How do you cover a surface that sets greasy side chains beside acidic loops and exposed backbone? A binder has to bury the first kind of group without leaving the others short of partners. That is the problem posed by our target, the large ribosomal RNA subunit accumulation protein YceD from Thioalkalivibrio.

Here is the target: MTRIPVSLDPFLPRALNQRWEGDYSAKDLPRVAAAARGADVTVHAALTIVKGALGEIRLRGTIEGSVGQQCQRCLQPMRWQFRLAPDVALVRPGVPSADLGAGEETVEVEEDGLFRPAGFVEDEILLAWPLSPRHEDCSAGHGREFEPGAVSAEESPFAVLKGMRKGTS

And here is the starting design, a minibinder of 73 residues: QSYSERKIELLENNLKVNEEIIEILMKRIERRKGEGASERLLERLQEVLDMKIEQAKELKEYIEIEIERRKRQ

Modelled complex:
Amino acid sequence: MTRIPVSLDPFLPRALNQRWEGDYSAKDLPRVAAAARGADVTVHAALTIVKGALGEIRLRGTIEGSVGQQCQRCLQPMRWQFRLAPDVALVRPGVPSADLGAGEETVEVEEDGLFRPAGFVEDEILLAWPLSPRHEDCSAGHGREFEPGAVSAEESPFAVLKGMRKGTS
Amino acid sequence: QSYSERKIELLENNLKVNEEIIEILMKRIERRKGEGASERLLERLQEVLDMKIEQAKELKEYIEIEIERRKRQ
Repeated sequence: MTRIPVSLDPFLPRALNQRWEGDYSAKDLPRVAAAARGADVTVHAALTIVKGALGEIRLRGTIEGSVGQQCQRCLQPMRWQFRLAPDVALVRPGVPSADLGAGEETVEVEEDGLFRPAGFVEDEILLAWPLSPRHEDCSAGHGREFEPGAVSAEESPFAVLKGMRKGTS
Repeated sequence: QSYSERKIELLENNLKVNEEIIEILMKRIERRKGEGASERLLERLQEVLDMKIEQAKELKEYIEIEIERRKRQ
């Protein structure tokens, strides 16, 4: 395995079946750092590019780690731990995706033809970000609490989209 | 800094992150429409976006109530 590049062309033959692994810090993930308000950010990503069943180029892997947060109930520090398993087709800018399965989730590489893993990792983490972080058994209630509609891992934006990536109808 | 002030700041940050998620989803939906994505996929993405928009609305209303409560104390 090699270190995760800053950028790569995922459509070149030499990218196929390559595996990259490494750590991201808050300075590598500025939008995640801003969302964490200066709390600790620890992220480990392992990414690979493979050819999918339709011949499309796919990005697969894991994004694991934790981000320091404040419990909405007691305002004391807590850690949000996550493990994400992205599996998306990579597409060139402006290329129609109808032939790649119109129900498939895709990620467009940048206008210069390059994929930049850190920005993708940030998007995936932000999409999974908890709306109302709290300790599971926090009993220190202080008046009214914000109680949003239920958002579980099964109901997260990321979870809803995974059913479409399998290519089933 | 009081408990109420810290709570309001936390809620405002949560709203900001939710708004960033909304922006990501809106850009993704617009791109996928231009790419000819299926109506089924677009409907699912729109459902998620609508959920996040409603959550933002609820959170804004809650923040306003907490701010007003603080002023009356």

Nothing here is measured: the structures are predicted, and every binding outcome is inferred from them.

The binder's first helix runs past the target's L75, A35, W129 and L127 toward a loop around its S97. The second helix meets the target's L131 and its tail, including F146 and L161. Each step makes a few replacements in the current lead, the best design so far, and is judged against it. Residues belong to the binder unless I assign them to the target.

We begin with N14->R/Y62->I. N14 grazes the target's Q72, L131 and P133, while Y62 lies along target residues R144 to F146 and hydrogen-bonds to their backbone. The result is a large predicted loss. The binder can no longer be placed reliably. Arginine may crowd its site, or the tyrosine's bonds may be missed; we cannot separate the two.

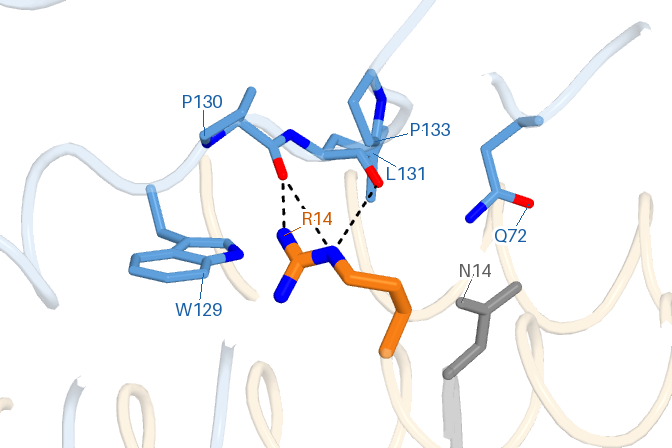
N14->R near the target's Q72, L131 and P133, with the old side chain gray, the new one orange and target residues blue. In every panel, a dashed line is a polar contact in that particular model; the text counts only contacts that most of the models share.

Next comes R6->M/V17->K. R6 rests on the target's L75, and V17 sits against the target's A35 and W129. This design ranks far lower. No dependable pose emerges, though a plausible cost is putting lysine's charge against a nonpolar patch.

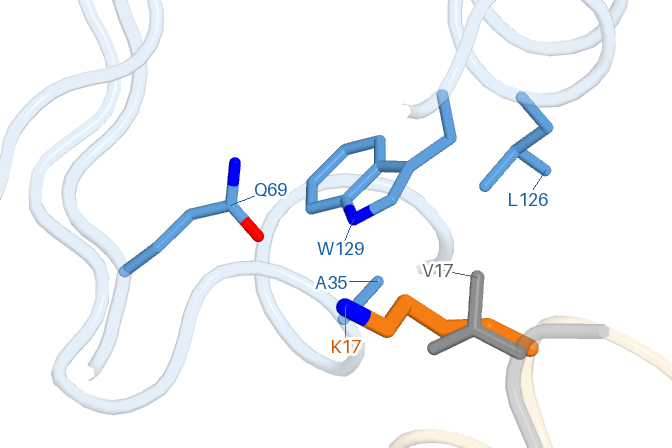
V17->K beside the target's A35, L126 and W129.

What about V17->I/E58->D? It adds a carbon to the same valine and shortens E58, which touches the target's F146. The predicted loss is large. Both new residues keep the old partners, but I24 leaves the target's D123 and L127, and L45 leaves the target's L161. Small changes of shape may be disturbing the packing farther away.

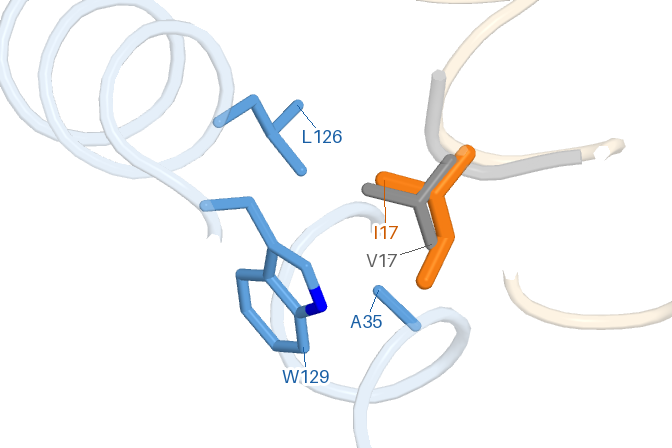
V17->I with the target's A35, L126 and W129.

V17->W/V48->W puts tryptophans in place of two valines, one on the target's A35 and W129, the other on its P157 and V160. The design falls far down the ranking. There is no trustworthy pose to inspect, but either ring could be too bulky for its site.

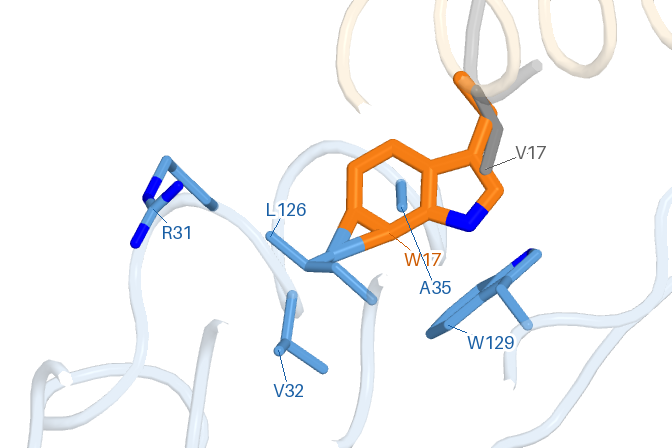
V17->W among the target's V32, A35, L126 and W129.

Now take E35->D/L41->F. E35 bonds backbone to backbone with the target's S97 and sits near the target's E108, another acid. L41 touches the target's G103 and M164. We get a large predicted gain, and this becomes the current lead. D35 bonds to both backbone and side chain of the target's S97, F41 lies over target residues G103 to E105, and R31 trades the target's T106 for its V91, R92 and V95. Less repulsion and broader loop packing may both contribute.

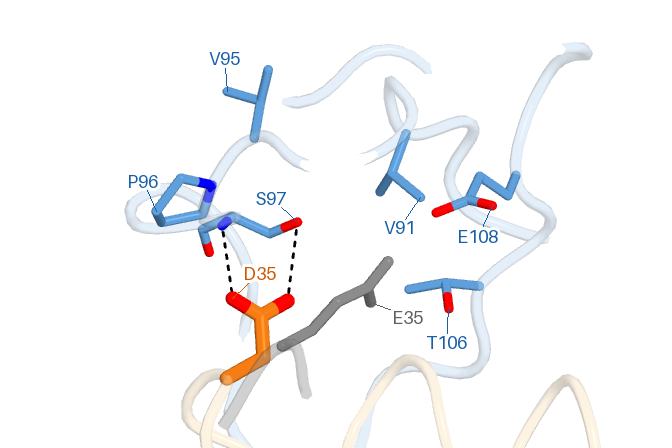
E35->D near the target's P96, S97 and E108.

In A37->F/L45->F, A37 starts out brushing the target's A102, and L45 leans on the target's L161. The ranking hardly moves, so the current lead stays. F37 covers the target's G101 and A102, and F45 its G103 and F158. However, S38 and F41 lose contacts with that same loop, which suggests an even trade.

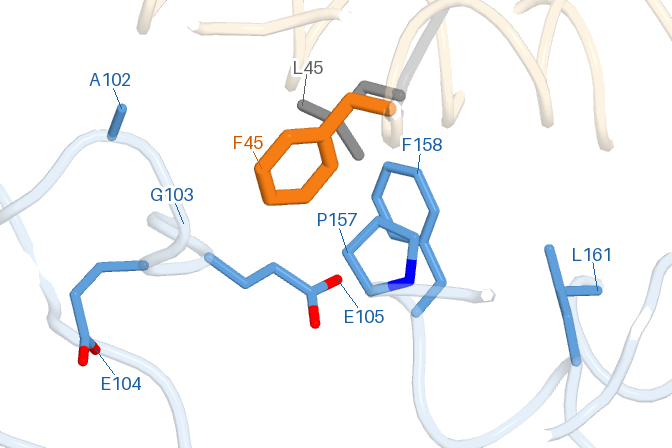
L45->F with the target's G103, F158 and L161.

The next step is L45->K/K52->R/Q55->E, all on the second helix. L45 meets the target's L161, K52 has no stable partner, and Q55 touches the target's L131. This ranks higher, and we carry all three forward. In a shifted pose, K45 forms a salt bridge with the target's E105, R52 bonds to the backbone of the target's W129, and both R52 and E55 touch its L131. The new polar contacts may outweigh those that N14, N18 and M51 give up, but no single replacement can take the credit.

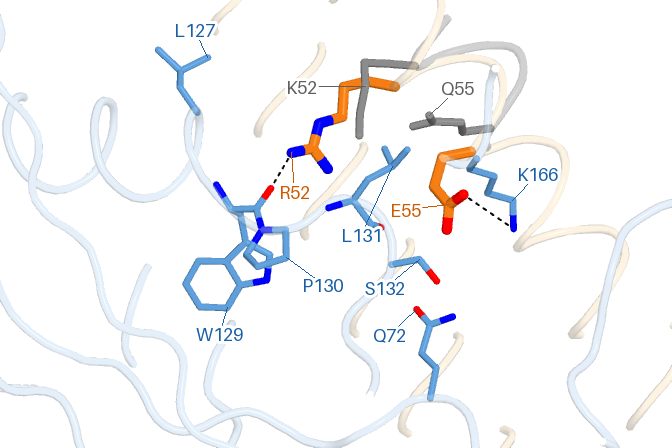
Q55->E and K52->R beside the target's W129, P130 and L131.

Then we have K45->S/Y62->R/E66->W. K45 holds that bridge to the target's E105, while Y62 and E66 have no regular partner in the current lead. The outcome is essentially a tie. S45 gives up the bridge, and R62 and W66 only skim the target's Q72 and E147, respectively. The bridge appears dispensable, at least in this combination.

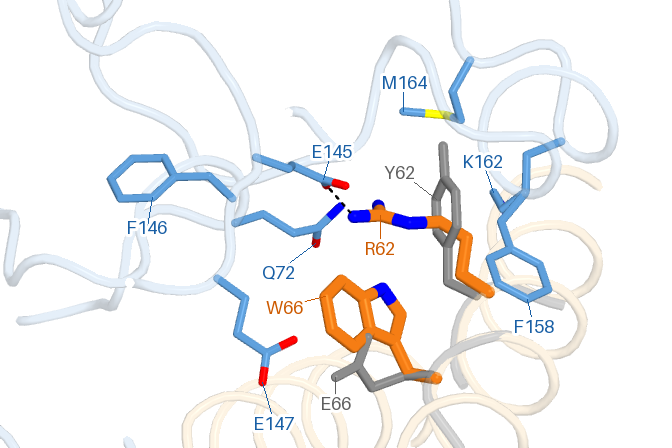
Y62->R and E66->W near the target's Q72, F146 and E147.

Consider K7->M/D35->E/E55->N. K7 bonds to the backbone of the target's Q72 and touches its L75; D35 holds the target's S97, and E55 meets its L131. The design ranks about level. As the pose shifts, M7 packs against the target's Q72, R73 and L75, E35 bonds to the backbone of its S97 and A98, and N55 to that of its L131. Since glutamate can return here, the earlier gain may not depend on aspartate.

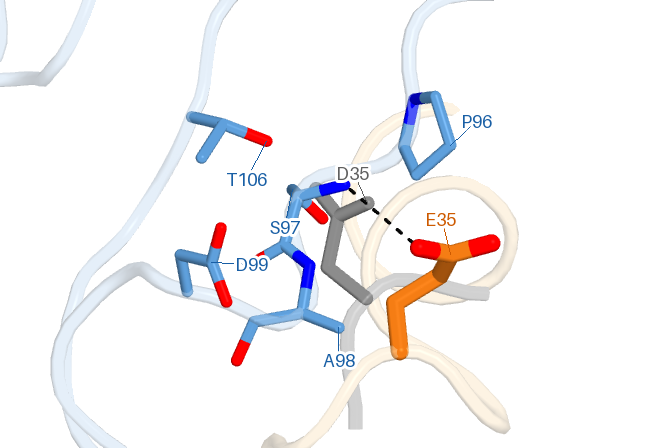
D35->E alongside the target's P96, S97 and A98.

N14->K/E20->D/D35->L alters two hydrogen-bonding residues, N14 at the target's Q72 and D35 at its S97. E20 lightly touches the target's R31 and L126. A large predicted loss follows. K14 retains its bond and D20 stays marginal, while L35 offers only packing, against the target's S97 and L100. The binder moves, and Y3, K7 and L10 lose contacts. Missing loop bonds or a long cation at position 14 could be responsible.

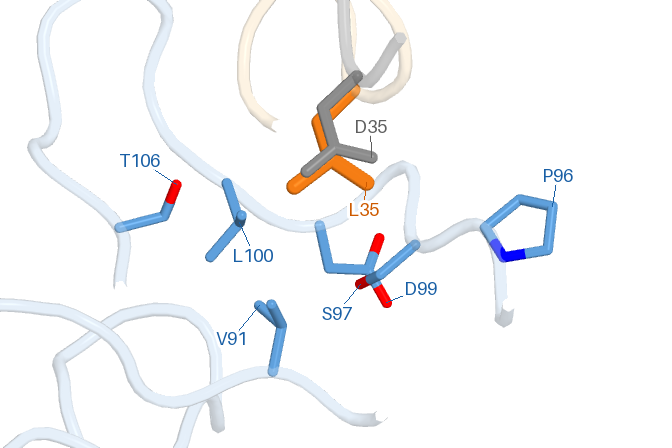
D35->L by the target's S97, D99 and L100.

We turn to E20->N/I21->L/R31->S. E20 is peripheral, and I21 sits on the target's L126 and L127. The binder's R31 pairs with the target's E108, touches its V91 and bonds to its R92, V95 and S97. This one ranks far lower. In the altered pose, N20 has no partner, L21 keeps only the target's L127, and S31 bonds to the target's T106. Losing arginine's reach and charge is a likely cost, as is the thinner hydrophobic packing.

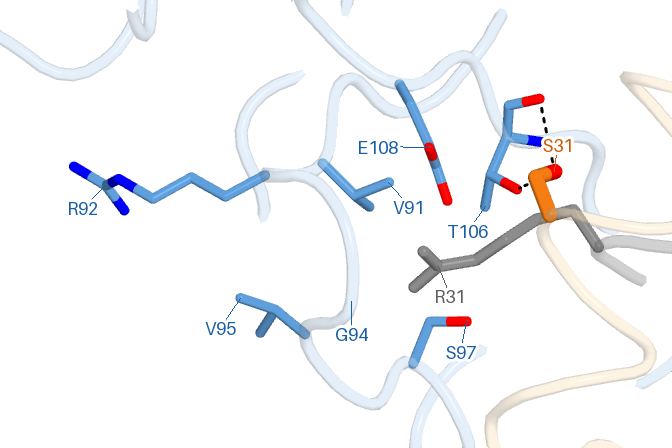
R31->S among the target's R92, V95, S97, T106 and E108.

With I24->N/K45->N/E58->W, we replace an isoleucine lying on the target's D123, L126 and L127, the lysine paired with its E105, and an unengaged glutamate. The design shows a large predicted loss. The pose changes, N45 is unpaired, and N24 and W58 merely graze the target's R31 and F158, respectively. R28 also loses its salt bridge to the target's E124. Because serine at position 45 is tolerated, I suspect the lost isoleucine packing, though W58 may contribute.

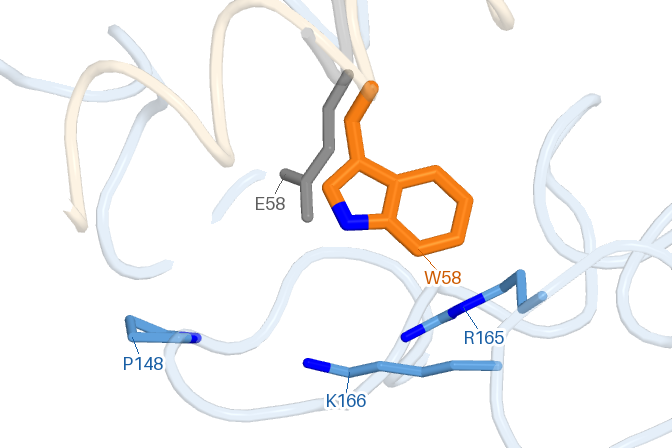
E58->W with the target's P148, R165 and K166.

V17->M/Y62->R revisits the valine on the target's A35 and W129, along with the now idle tyrosine. There is no appreciable change in rank. M17 keeps both partners, and R62 finds none. Perhaps methionine, nonpolar and flexible, adapts to a space that suits charged or stiffer, bulkier replacements poorly.

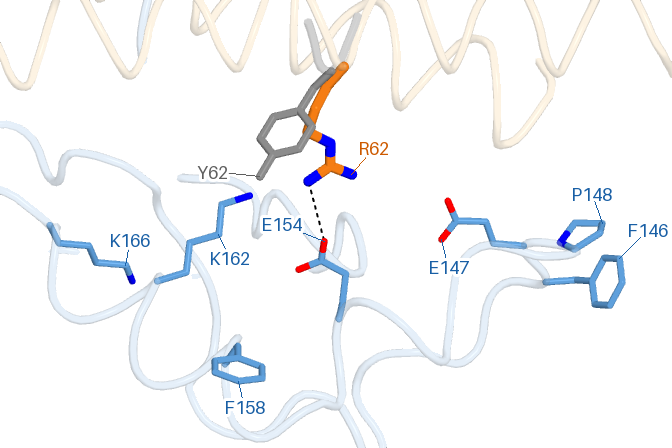
Y62->R with the target's F146, E147 and F158.

Next is N13->Q/L59->D. N13 bonds to the backbone of the target's A35 and leans on its R37, while L59 just reaches the target's Q72. The two designs rank about equally. Q13 adds bonds to the target's A34 and R37, and D59 forms a salt bridge with its K162. These extra polar contacts may only repay the cost of shedding water.

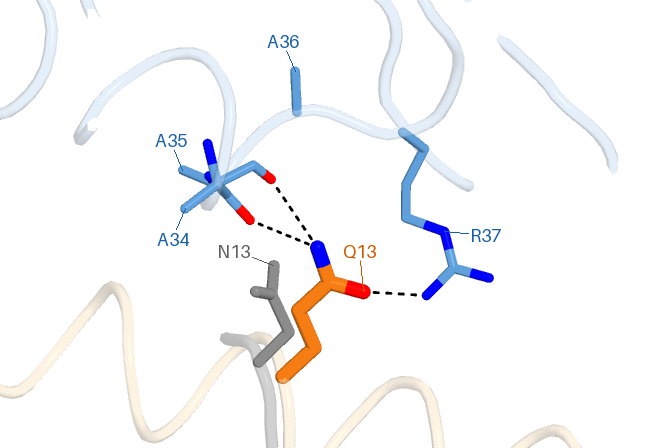
N13->Q beside the target's A34, A35 and R37.

R32->N/R52->I removes two arginines. R32 pairs with the target's D99 and bonds to the backbone of its G101 and E104; R52 engages the target's W129 and L131. The ranking holds roughly steady. The binder resettles, with N32 bonding to the target's T106 and I52 packing against its L131 and P157. The new contacts seem to compensate for the old.

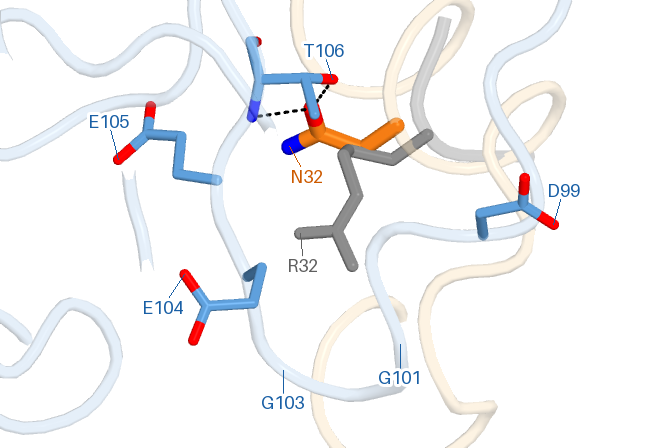
R32->N near the target's D99, E104 and T106.

In L25->H/E61->H/Y62->Q, only L25 has a consistent partner, the target's L127. We see neither a clear predicted gain nor a loss. H25 preserves that contact, and H61 and Q62 remain free, probably leaving the interface much as it is.

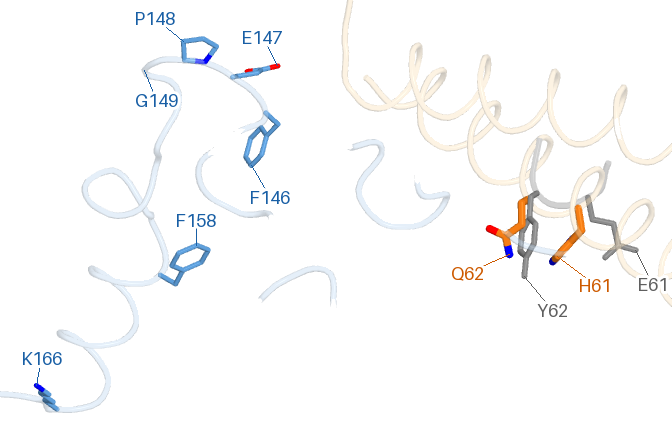
Y62->Q and E61->H with the target's F146, P148 and F158.

Now try E20->W/M51->P/E58->D. E20 skims the target's R31 and L126, M51 skims its L131, and E58 has no lasting contact. The design ranks lower. W20 packs more fully on the same pair, D58 meets the target's F158, and P51 is disengaged. The pose shifts, and N14 loses its bond to the target's Q72. Proline may distort the second helix, although every step that changes position 20 or 58 has also ranked lower.

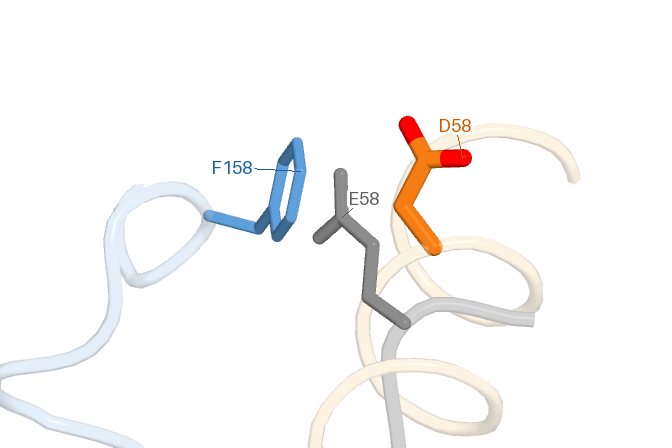
E58->D near the target's F158, with the old binder laid onto the new pose.

Take K7->Y/N14->D/Y62->W. K7 and N14 both bond to the target's Q72, K7 also touches its L75, and Y62 is free. The result is about even. Y7 keeps the packing, D14 keeps its bond, and W62 reaches the target's A159, while Y3 loses its bond to the backbone of the target's R73. Position 14 seems to accept a short polar side chain, even an acidic one.

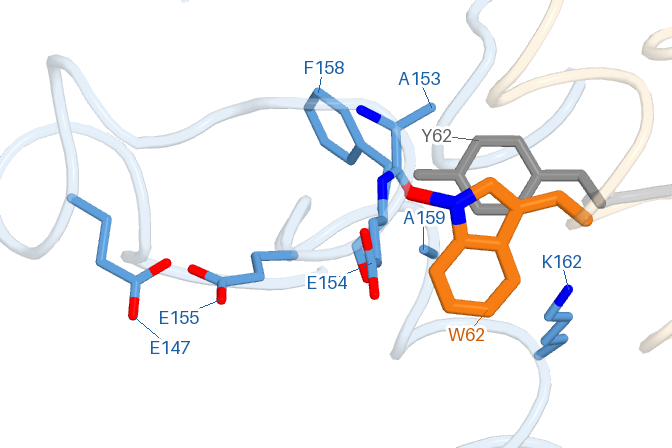
Y62->W with the target's F158, A159 and K162.

The best design overall therefore carries E35->D/L41->F/L45->K/K52->R/Q55->E. It ranks far higher than the start, and its interface is predicted with confidence.

Here is its sequence: QSYSERKIELLENNLKVNEEIIEILMKRIERRKGDGASERFLERKQEVLDMRIEEAKELKEYIEIEIERRKRQ

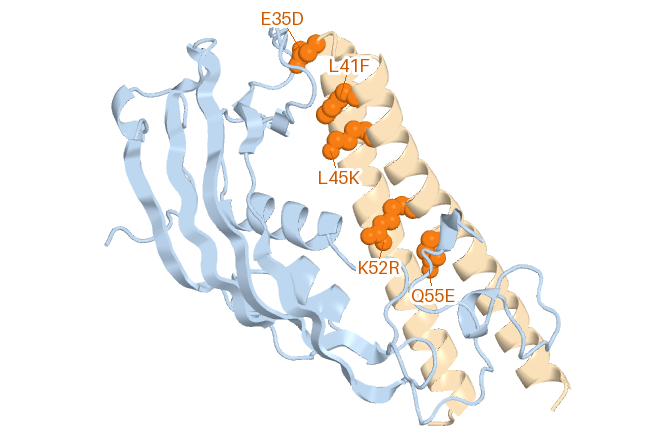
The whole final complex, with the target pale blue, the binder pale orange and the side chains that differ from the start as orange spheres.

So what does this target want? Because the replacements come in groups, the lessons for single positions are inferences. The predictions favor a first helix with medium-sized nonpolar side chains at 17, 21 and 24, covering the target's A35, W129, L126 and L127. That means valine or methionine at 17, and keeping isoleucine at 21 and 24. They also favor a short polar residue at 14, facing the target's Q72.

At the target's acidic loop, the predictions favor arginine at binder position 31, an aspartate or glutamate at 35 that hydrogen-bonds around the target's S97, and phenylalanine at 41 over its G103 and E104. K45, R52 and E55 bring a predicted gain together, yet each can be replaced in some combination without a clear loss. Positions 7, 13, 25 and 32 also allow alternatives, as does 62 once it no longer holds the target's tail.

What the predictions disfavor are designs with a long cation at 14; lysine, tryptophan or even isoleucine at 17; a small polar residue at 24 or 31; leucine at 35; or proline within the second helix. Changes at 20 and 58 deserve caution too. Extra contacts around the edges bring little predicted benefit, so preserve the nonpolar fit and the hydrogen bonds to the loop first.